# Reshaping a nanobody's loops against an addiction module antidote protein

The starting design was a nanobody of 118 residues, set against an addiction module antidote protein from Actinomycetota.

Target sequence: MDLSEKYKKFDAADYLKDLDDVAAFLEGALEDSLEDPTAVPHALGIIARSQNMSELARRVGMSRDGLYKALSTDGNPTWSTILKVTNALGLRFELHSVA

Starting nanobody: EVQLVESGGGLVQPGGSLRLSCTASGMKSMYLLMGWYRQAPGNQRELAATILVGRKIYYADSVKGRFTISRDKNTVYLQMNSLKPEDTAVYYCHLVSESPDGPQLNYWGQGTQVTVSS

In silico complex, binder last:
Amino acid sequence: MDLSEKYKKFDAADYLKDLDDVAAFLEGALEDSLEDPTAVPHALGIIARSQNMSELARRVGMSRDGLYKALSTDGNPTWSTILKVTNALGLRFELHSVA
Amino acid sequence: EVQLVESGGGLVQPGGSLRLSCTASGMKSMYLLMGWYRQAPGNQRELAATILVGRKIYYADSVKGRFTISRDKNTVYLQMNSLKPEDTAVYYCHLVSESPDGPQLNYWGQGTQVTVSS
């Protein structure tokens, strides 16, 4: 018996299954965006990998490879791409005053 | 390199309280979650509490209602109230980071001993 598996790893992707969880995750990335401008693109990449990437790419009008690369660690997606992906996920950004 | 520094462990009577803290240093950008695992002698390491970057919180059933996890930027706290002898364990800080196209990376602290004994 292999004893290296003595605990269950907590995996955030297990909790990105419904829209409320996805929204909460993306909202957390938005809070970090002032300090890290890659936070939102990277969060979308993590979300996209937990979803059906091919279907998401179809909805946004991109090839699967194109979407992967845009949302990869080294990707630099346009704001248009970010908006298209979030909209395809069933989400939209809203602004609120921070006062 | 990510480093996790834990503090707050110690010896306490049953019914007492302790507050653990863990600060992550060397973070470049985003993590998925921070939290606490614990390991009693002879047992497997088990999840006690974790908080995701999206503020979703999970507790093990055995600590729910008694432990409260909170986060302030790169520091996570575990407030442990109504402590029982069965809470005696080494508590390990845990952090998971991820890039969009890479595997998840797990980081662990050295552990801090919590002993609940009369």
């Amino acid at each position: 018996m292999d004893l290296s598996e003595k605990y269950k790893k907590f995996d955030a992707a297990d909790y990105l299954k419904d829209l409320d969880d996805v929204a909460a995750f993306l909202e957390g990335a938005l809070e970090d965006s002032l300090e890290d401008p890659t936070a939102v693109p990277h969060a979308l990449g993590i979300i996209a990998r937990s979803q059906n990437m091919s279907e998401l790419a179809r909805r946004v009008g991109m090839s699967r490879d194109g979407l992967y690369k845009a949302l990869s660690t080294d990707g630099n997606p346009t704001w248009s791409t970010i908006l298209k992906v979030t909209n395809a996920l069933g989400l939209r950004f809203e602004l609120h005053s921070v006062a | 390199e990510v480093q996790l520094v834990e503090s707050g462990g110690g010896l306490v009577q049953p019914g007492g309280s302790l507050r653990l803290s863990c600060t992550a240093s060397g973070m470049k950008s985003m993590y998925l979650l921070m939290g606490w695992y614990r390991q009693a002698p002879g047992n497997q390491r088990e999840l006690a509490a974790t908080i995701l970057v999206g503020r979703k919180i999970y507790y093990a059933d055995s600590v729910k209602g008694r432990f409260t996890i909170s986060r302030d930027k790169n520091t996570v706290y575990l407030q442990m109230n109504s402590l029982k002898p069965e809470d005696t364990a080494v508590y390990y800080c845990h952090l998971v980071s991820e890039s969009p196209d890479g595997p998840q990376l797990n980081y662990w602290g050295q552990g801090t001993q919590v002993t609940v004994s009369s």

Both chains are numbered sequentially, without an antibody numbering scheme. The nanobody's CDR1 and CDR2 loops lay across a hydrophobic patch formed by the target's F10, Y15 and F25. CDR3 reached a second site, around the target's G45, R49, S72 and T73, while the framework leaned on the target's N-terminal end. All structures and effects on binding described here were computed, and none was measured.

## The CDR2 flank and the CDR3 tip

Round 1 changed S to G at position 29 and Y to D at position 58. The binder's S29 had no stable contact, while its Y58 rested against the target's Y15. The modelled interaction stayed about the same, so the starting design remained the running best. G29 made no lasting contact either, and D58 only grazed Y15. The binder's K56 settled against that ring, perhaps making up for the lost tyrosine.

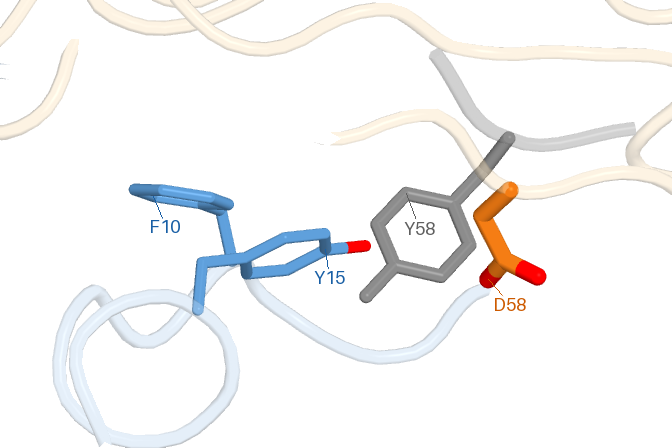
Y to D at position 58 near the target's F10 and Y15, with the old side chain gray, the new one orange and target residues blue. These views use one predicted model apiece and draw its polar contacts as dashes; the discussion ignores those that don't recur across predictions.

Round 2 replaced P with H at position 100, at the tip of CDR3. The proline had touched the target's H42, G45, S72 and T73 and made a backbone hydrogen bond to R49. This design was predicted to bind more tightly and became the running best. Histidine kept G45 and S72, lay against the target's R49, M53, Y68 and L71, and hydrogen-bonded to the backbone of Y68 and L71. Its polar ring probably reached parts of this pocket that proline could not.

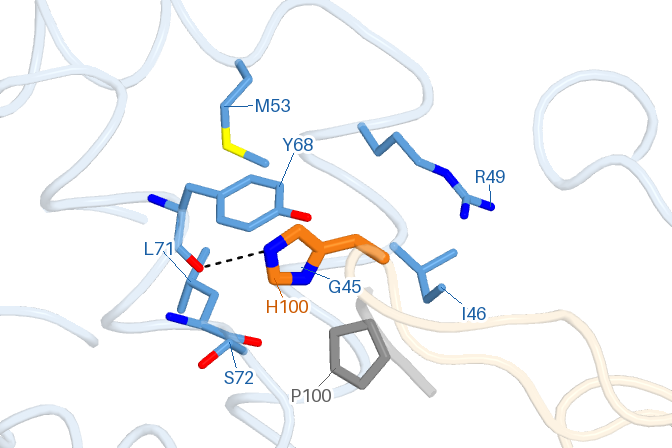
P to H at position 100, with the target's G45, R49, M53, Y68, L71 and S72.

Round 3 combined L to I at position 52 with H to V at position 100. The binder's L52 had touched the target's F10, Y15 and F25, and H100 occupied the pocket beside Y68. The modelled interaction got weaker. I52 retained only Y15, while V100 lost the target's M53 and L71 and traded histidine's hydrogen bonds for a backbone bond to R49. Either loss could have been responsible.

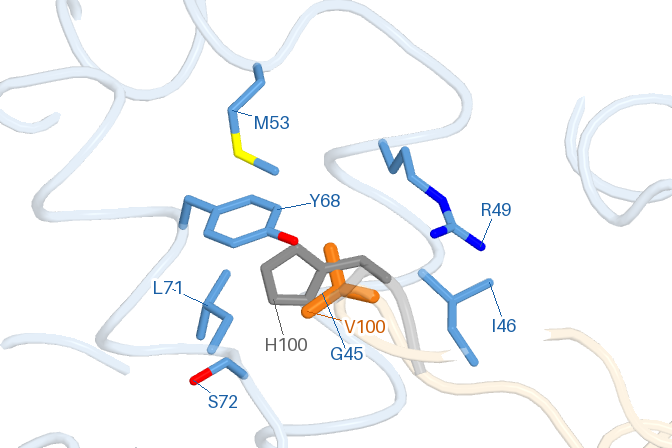
H to V at position 100, shown with the target's G45, R49, M53, Y68, L71 and S72.

## CDR1 and its neighbouring loops

In round 4, M became I at position 30, where the methionine had been lying against the target's A29 and A43. The substitution was expected to hurt. Isoleucine left both alanines and merely brushed the target's D36. Both side chains are hydrophobic, so methionine's length and flexibility were probably what mattered.

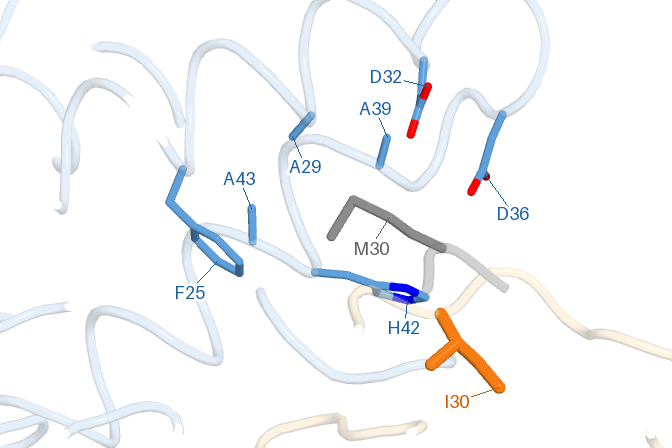
M to I at position 30, with the target's F25, A29, D36, A39 and A43.

Round 5 paired V to M at position 53 with H to V at position 100. The binder's V53 had touched the target's F25 and G28, and H100 had been bonded to the backbone of Y68 and L71. Predicted binding was weaker. The new methionine added the target's A29, but V100 again lost the target's M53 and L71, and the binder's M30 slipped off A43. The modest gain in CDR2 apparently did not offset these losses.

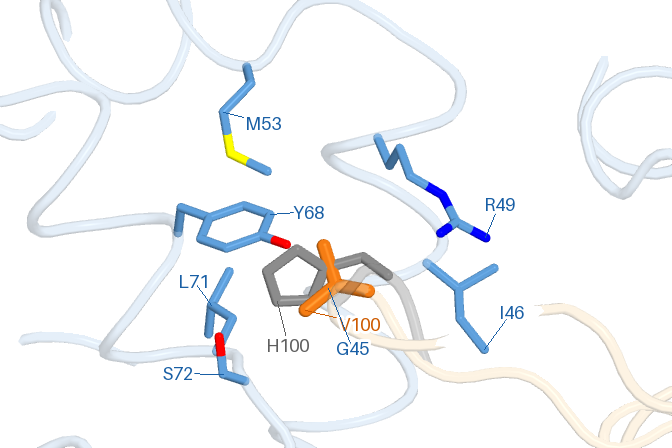
H to V at position 100 among the target's G45, R49, M53, Y68, L71 and S72.

## Along CDR3 and across to CDR2

Round 6 changed Q to L at position 104. The glutamine had touched the target's K9 and F10 and hydrogen-bonded to the backbone of F10. The design was predicted to bind more weakly. L104 contacted F10 and I46 and bonded to F10 through its own backbone, but the pose shifted, and the binder's Y37 and Q44 lost the target's Y7 and K6. Glutamine may have helped hold the orientation.

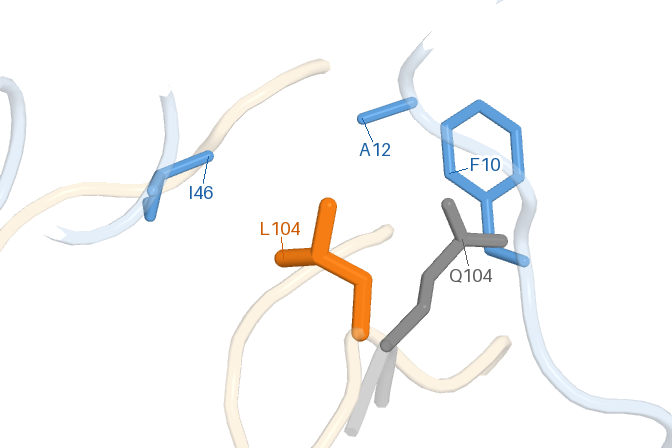
Q to L at position 104, with the old binder laid onto the new pose and the target's F10, A12 and I46 drawn.

Round 7 brought D to S at position 101 and N to D at position 106. The binder's D101 had sat against the target's Y68, S72 and T73, hydrogen-bonding to both the side chain and backbone of T73. Its N106 had bonded to the target's Y7. The modelled interaction got much weaker. The nanobody could no longer be placed reliably, so there were no contacts to show which substitution was responsible.

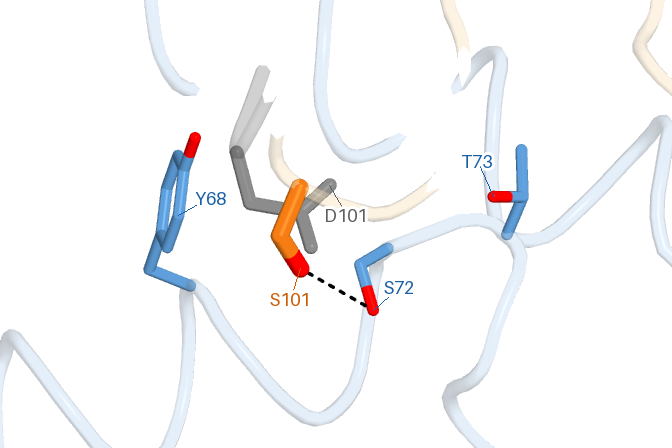
D to S at position 101, with the target's Y68, S72 and T73.

Round 8 made three substitutions: G to L at position 54, V to Y at position 96 and D to S at position 101. The binder's G54 had only skimmed the target's A24, F25 and G28, V96 had touched F10, and D101 had held T73. Together they were expected to hurt badly. Again the position of the nanobody was uncertain. S101 was common to this round and the previous one, but had not been tried alone.

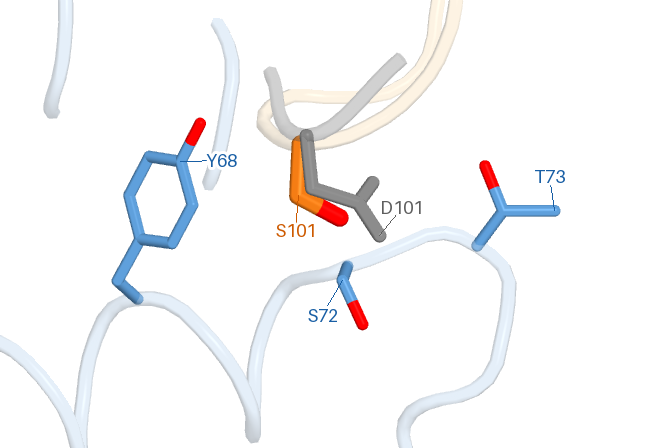
D to S at position 101 beside the target's Y68, S72 and T73.

Round 9 combined V to M at position 53, G to L at position 54 and H to V at position 100. The binder's V53 had touched the target's F25 and G28, G54 had hovered nearby, and H100 had filled the pocket by Y68. The modelled interaction got stronger, and all three substitutions passed into a new running best.

The pose shifted. L54 covered the target's F25, G28 and A29, while the binder's M53 moved in among F10, A12, Y15, L16 and F25. V100 contacted G45, R49, Y68 and S72. This design differed from that of round 5 only by L54, so leucine made the difference in this combination, probably by taking over the surface near G28 and letting methionine enter the aromatic patch.

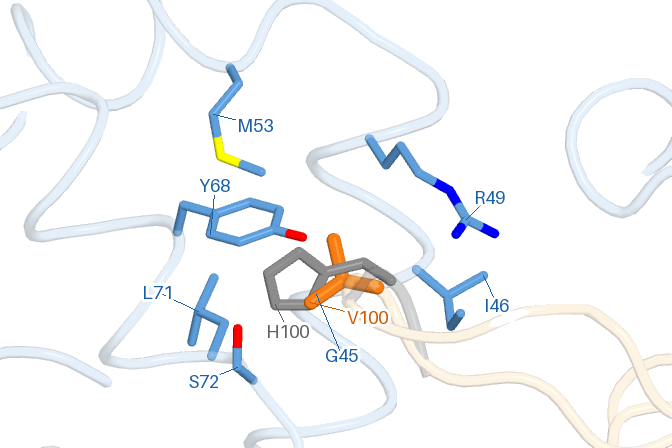
H to V at position 100, with the target's G45, R49, M53, Y68, L71 and S72 around it.

## The loop facing R49 and T73

Round 10 tried D to S at position 101 alone. The aspartate still lay against the target's Y68, S72 and T73, hydrogen-bonded to T73. Binding was predicted to weaken. Serine made only a glancing contact with Y68, and the binder's S99 also lost its bonds to R49 and T73. Being shorter and uncharged, serine seemed unable to anchor the loop as aspartate had.

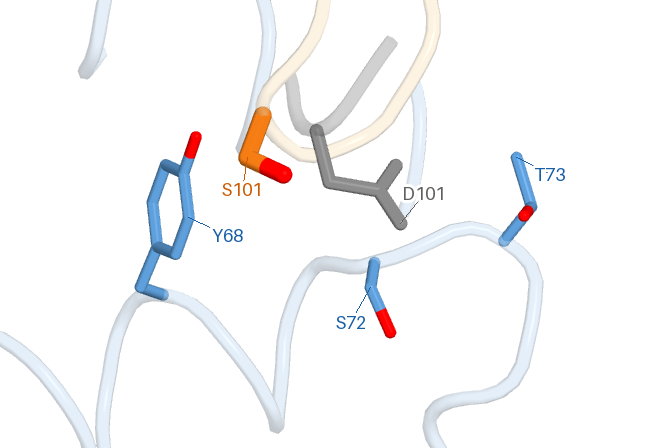
D to S at position 101, shown with the target's Y68, S72 and T73.

In round 11, L became V at position 33 and E became D at position 98. The binder's L33 had touched the target's F10, and E98 had lain against I46 and R49, forming a salt bridge with the arginine. The pair was expected to help, and this design took over as the running best. V33 kept F10, and D98 kept the salt bridge while giving up the other contacts. The contacts did not explain the gain, and neither substitution could be credited alone.

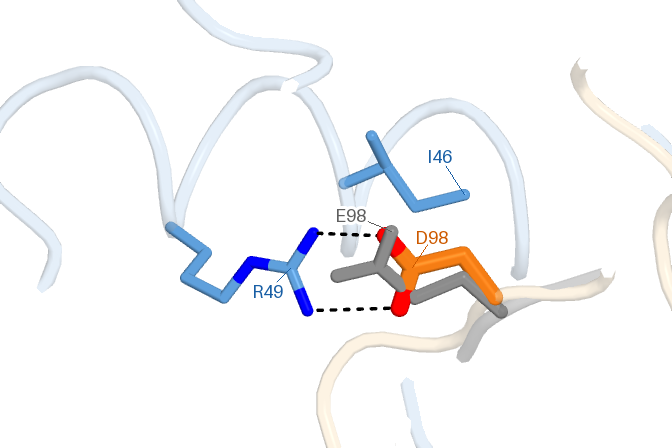
E to D at position 98, with the target's I46 and R49.

Round 12 changed S to P at position 99 and V to F at position 100. The binder's S99 had made a backbone hydrogen bond to the target's R49, and V100 had touched G45, R49, Y68 and S72. Predicted binding fell sharply. P99 had no lasting contact, F100 reached nothing beyond valine's partners, and the binder's D101 lost Y68, S72 and its bond to the T73 backbone. Proline's rigidity or phenylalanine's bulk may have displaced the loop.

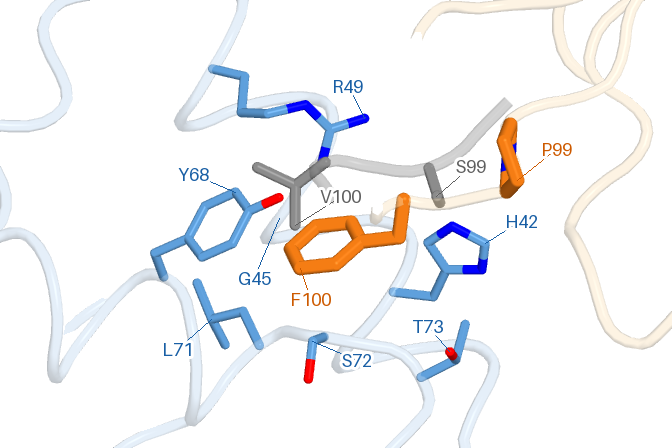
S to P at position 99 and V to F at position 100, with the target's H42, G45, R49, Y68, S72 and T73.

## The acidic rim and the two pockets

Round 13 combined R to M at position 55, K to L at position 56 and S to L at position 99. The binder's R55 had formed salt bridges with the target's E27 and E31, K56 had paired with D21, and S99 had bonded to R49. The design was predicted to bind far more weakly. The pose shifted, though L99 kept the backbone bond and touched H42 and T73. M55 and L56 stayed beside the acidic residues with no charge to offer them, a plausible cause that this round did not isolate.

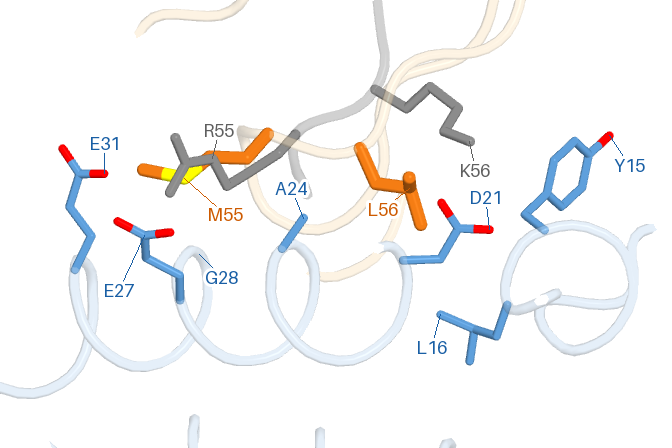
R to M at position 55 and K to L at position 56, with the target's Y15, D21, E27, G28 and E31.

Round 14 replaced V with N at position 100, where valine had nestled against the target's G45, R49, Y68 and S72. The modelled interaction weakened. Asparagine hydrogen-bonded to R49 and Y68 but lost the close packing, and the binder's D101 let go of S72 and the T73 backbone. Histidine had offered both packing and hydrogen bonds here, so bonds alone were apparently not enough.

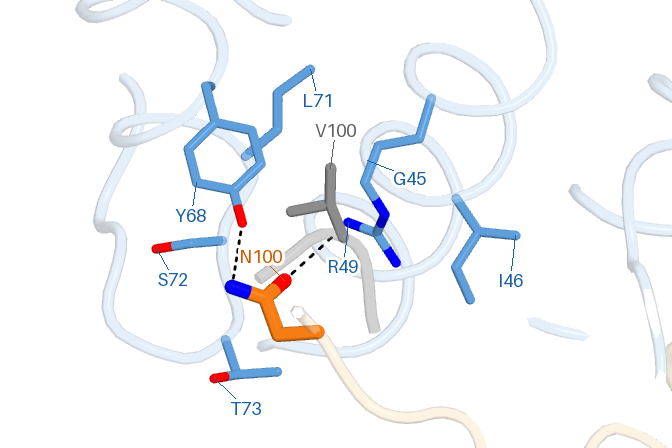
V to N at position 100, with the target's G45, R49, Y68, S72 and T73.

Round 15 changed M to L at position 53 and L to V at position 54. The binder's M53 had touched the target's F10, A12, Y15, L16 and F25, and L54 had covered F25, G28 and A29. These substitutions were expected to hurt considerably. L53 lost A12, V54 retained only G28, and the binder's R71 lost its bond to the G28 backbone. The shorter side chains probably left the patch underfilled.

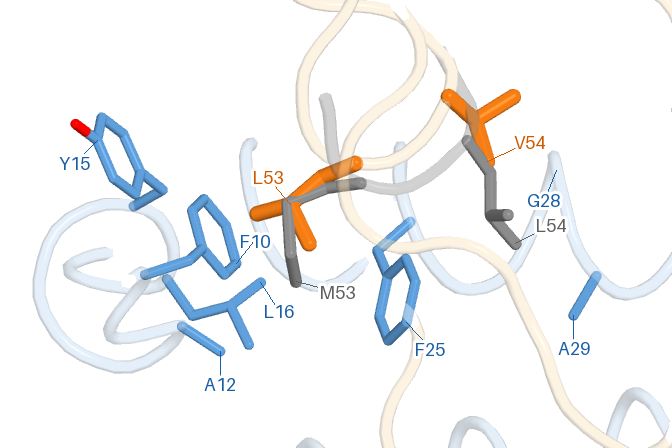
M to L at position 53 and L to V at position 54, with the target's F10, A12, Y15, L16, F25, G28 and A29.

Round 16 revisited D to S at position 101, now alongside V33 and D98. The aspartate had kept its contacts with the target's Y68, S72 and T73, including the hydrogen bonds. Weaker binding was again predicted. Serine found no stable partner, and the binder's V100 lost the target's G45, supporting the idea that D101 steadied the loop tip.

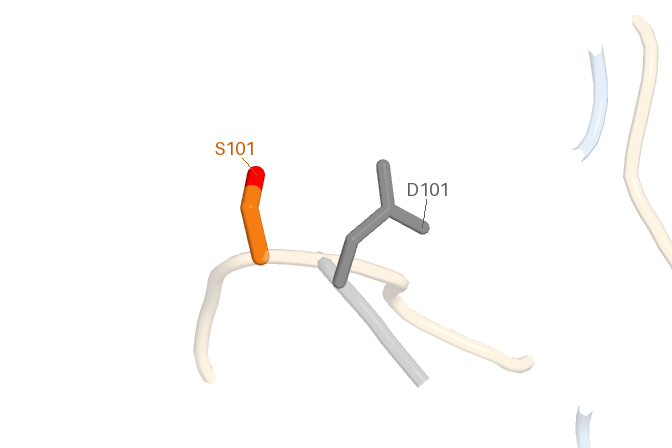
D to S at position 101, with the old binder laid onto the new pose and no target residue close enough to be drawn.

Round 17 paired L to I at position 54 with R to L at position 55. The binder's L54 had spanned the target's F25, G28 and A29, and R55 had formed salt bridges with E27 and E31. The modelled interaction became much weaker. I54 held only G28, as valine had, and L55 touched only A24. Branching close to the backbone may have fitted poorly at position 54, although the lost salt bridges could equally explain the result.

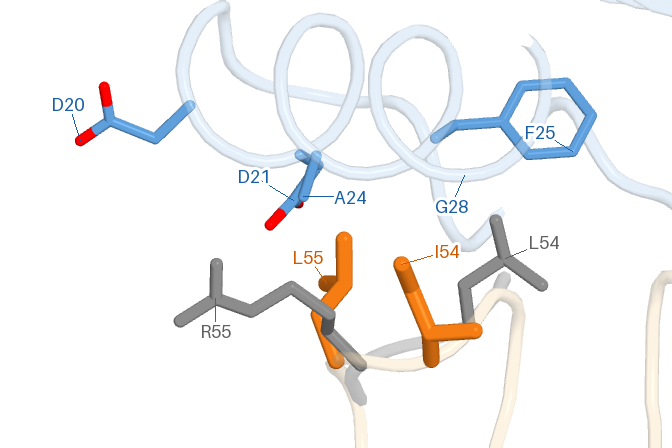
L to I at position 54 and R to L at position 55, with the old binder laid onto the new pose and the target's D21, A24, F25 and G28 drawn.

## The whole interface

The best design overall came from round 11, and differed from the start by V33, M53, L54, D98 and V100. It was predicted to bind far more tightly than the starting nanobody, with moderate confidence in the modelled interface.

Final nanobody: EVQLVESGGGLVQPGGSLRLSCTASGMKSMYLVMGWYRQAPGNQRELAATILMLRKIYYADSVKGRFTISRDKNTVYLQMNSLKPEDTAVYYCHLVSDSVDGPQLNYWGQGTQVTVSS

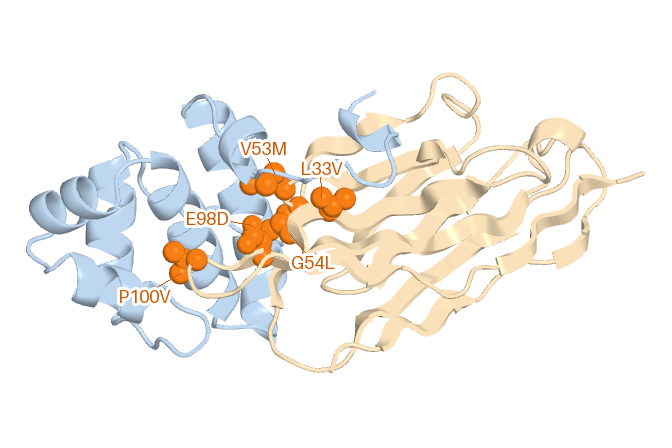
The final complex, with the target pale blue, the binder pale orange and side chains that differ from the start as orange spheres.

On the target's hydrophobic patch, the predictions favored long, nonpolar binder side chains: M53 among F10, Y15 and F25, L54 over G28 and A29, and M30 reaching toward A43. Beside that patch, they favored keeping the binder's R55 and K56 opposite the target's E27, E31 and D21, though these charges were only changed together with other positions.

In CDR3, the favored design had an acid at position 98 for the target's R49, a side chain at position 100 that fitted snugly between G45 and Y68, aspartate at position 101 for T73, and glutamine at position 104 for the F10 backbone. The predictions argued most clearly against isoleucine at 30, asparagine at 100, serine at 101 and leucine at 104. With less certainty, they also disfavored valine or isoleucine at 54, nonpolar replacements at 55 and 56, and proline at 99 together with phenylalanine at 100.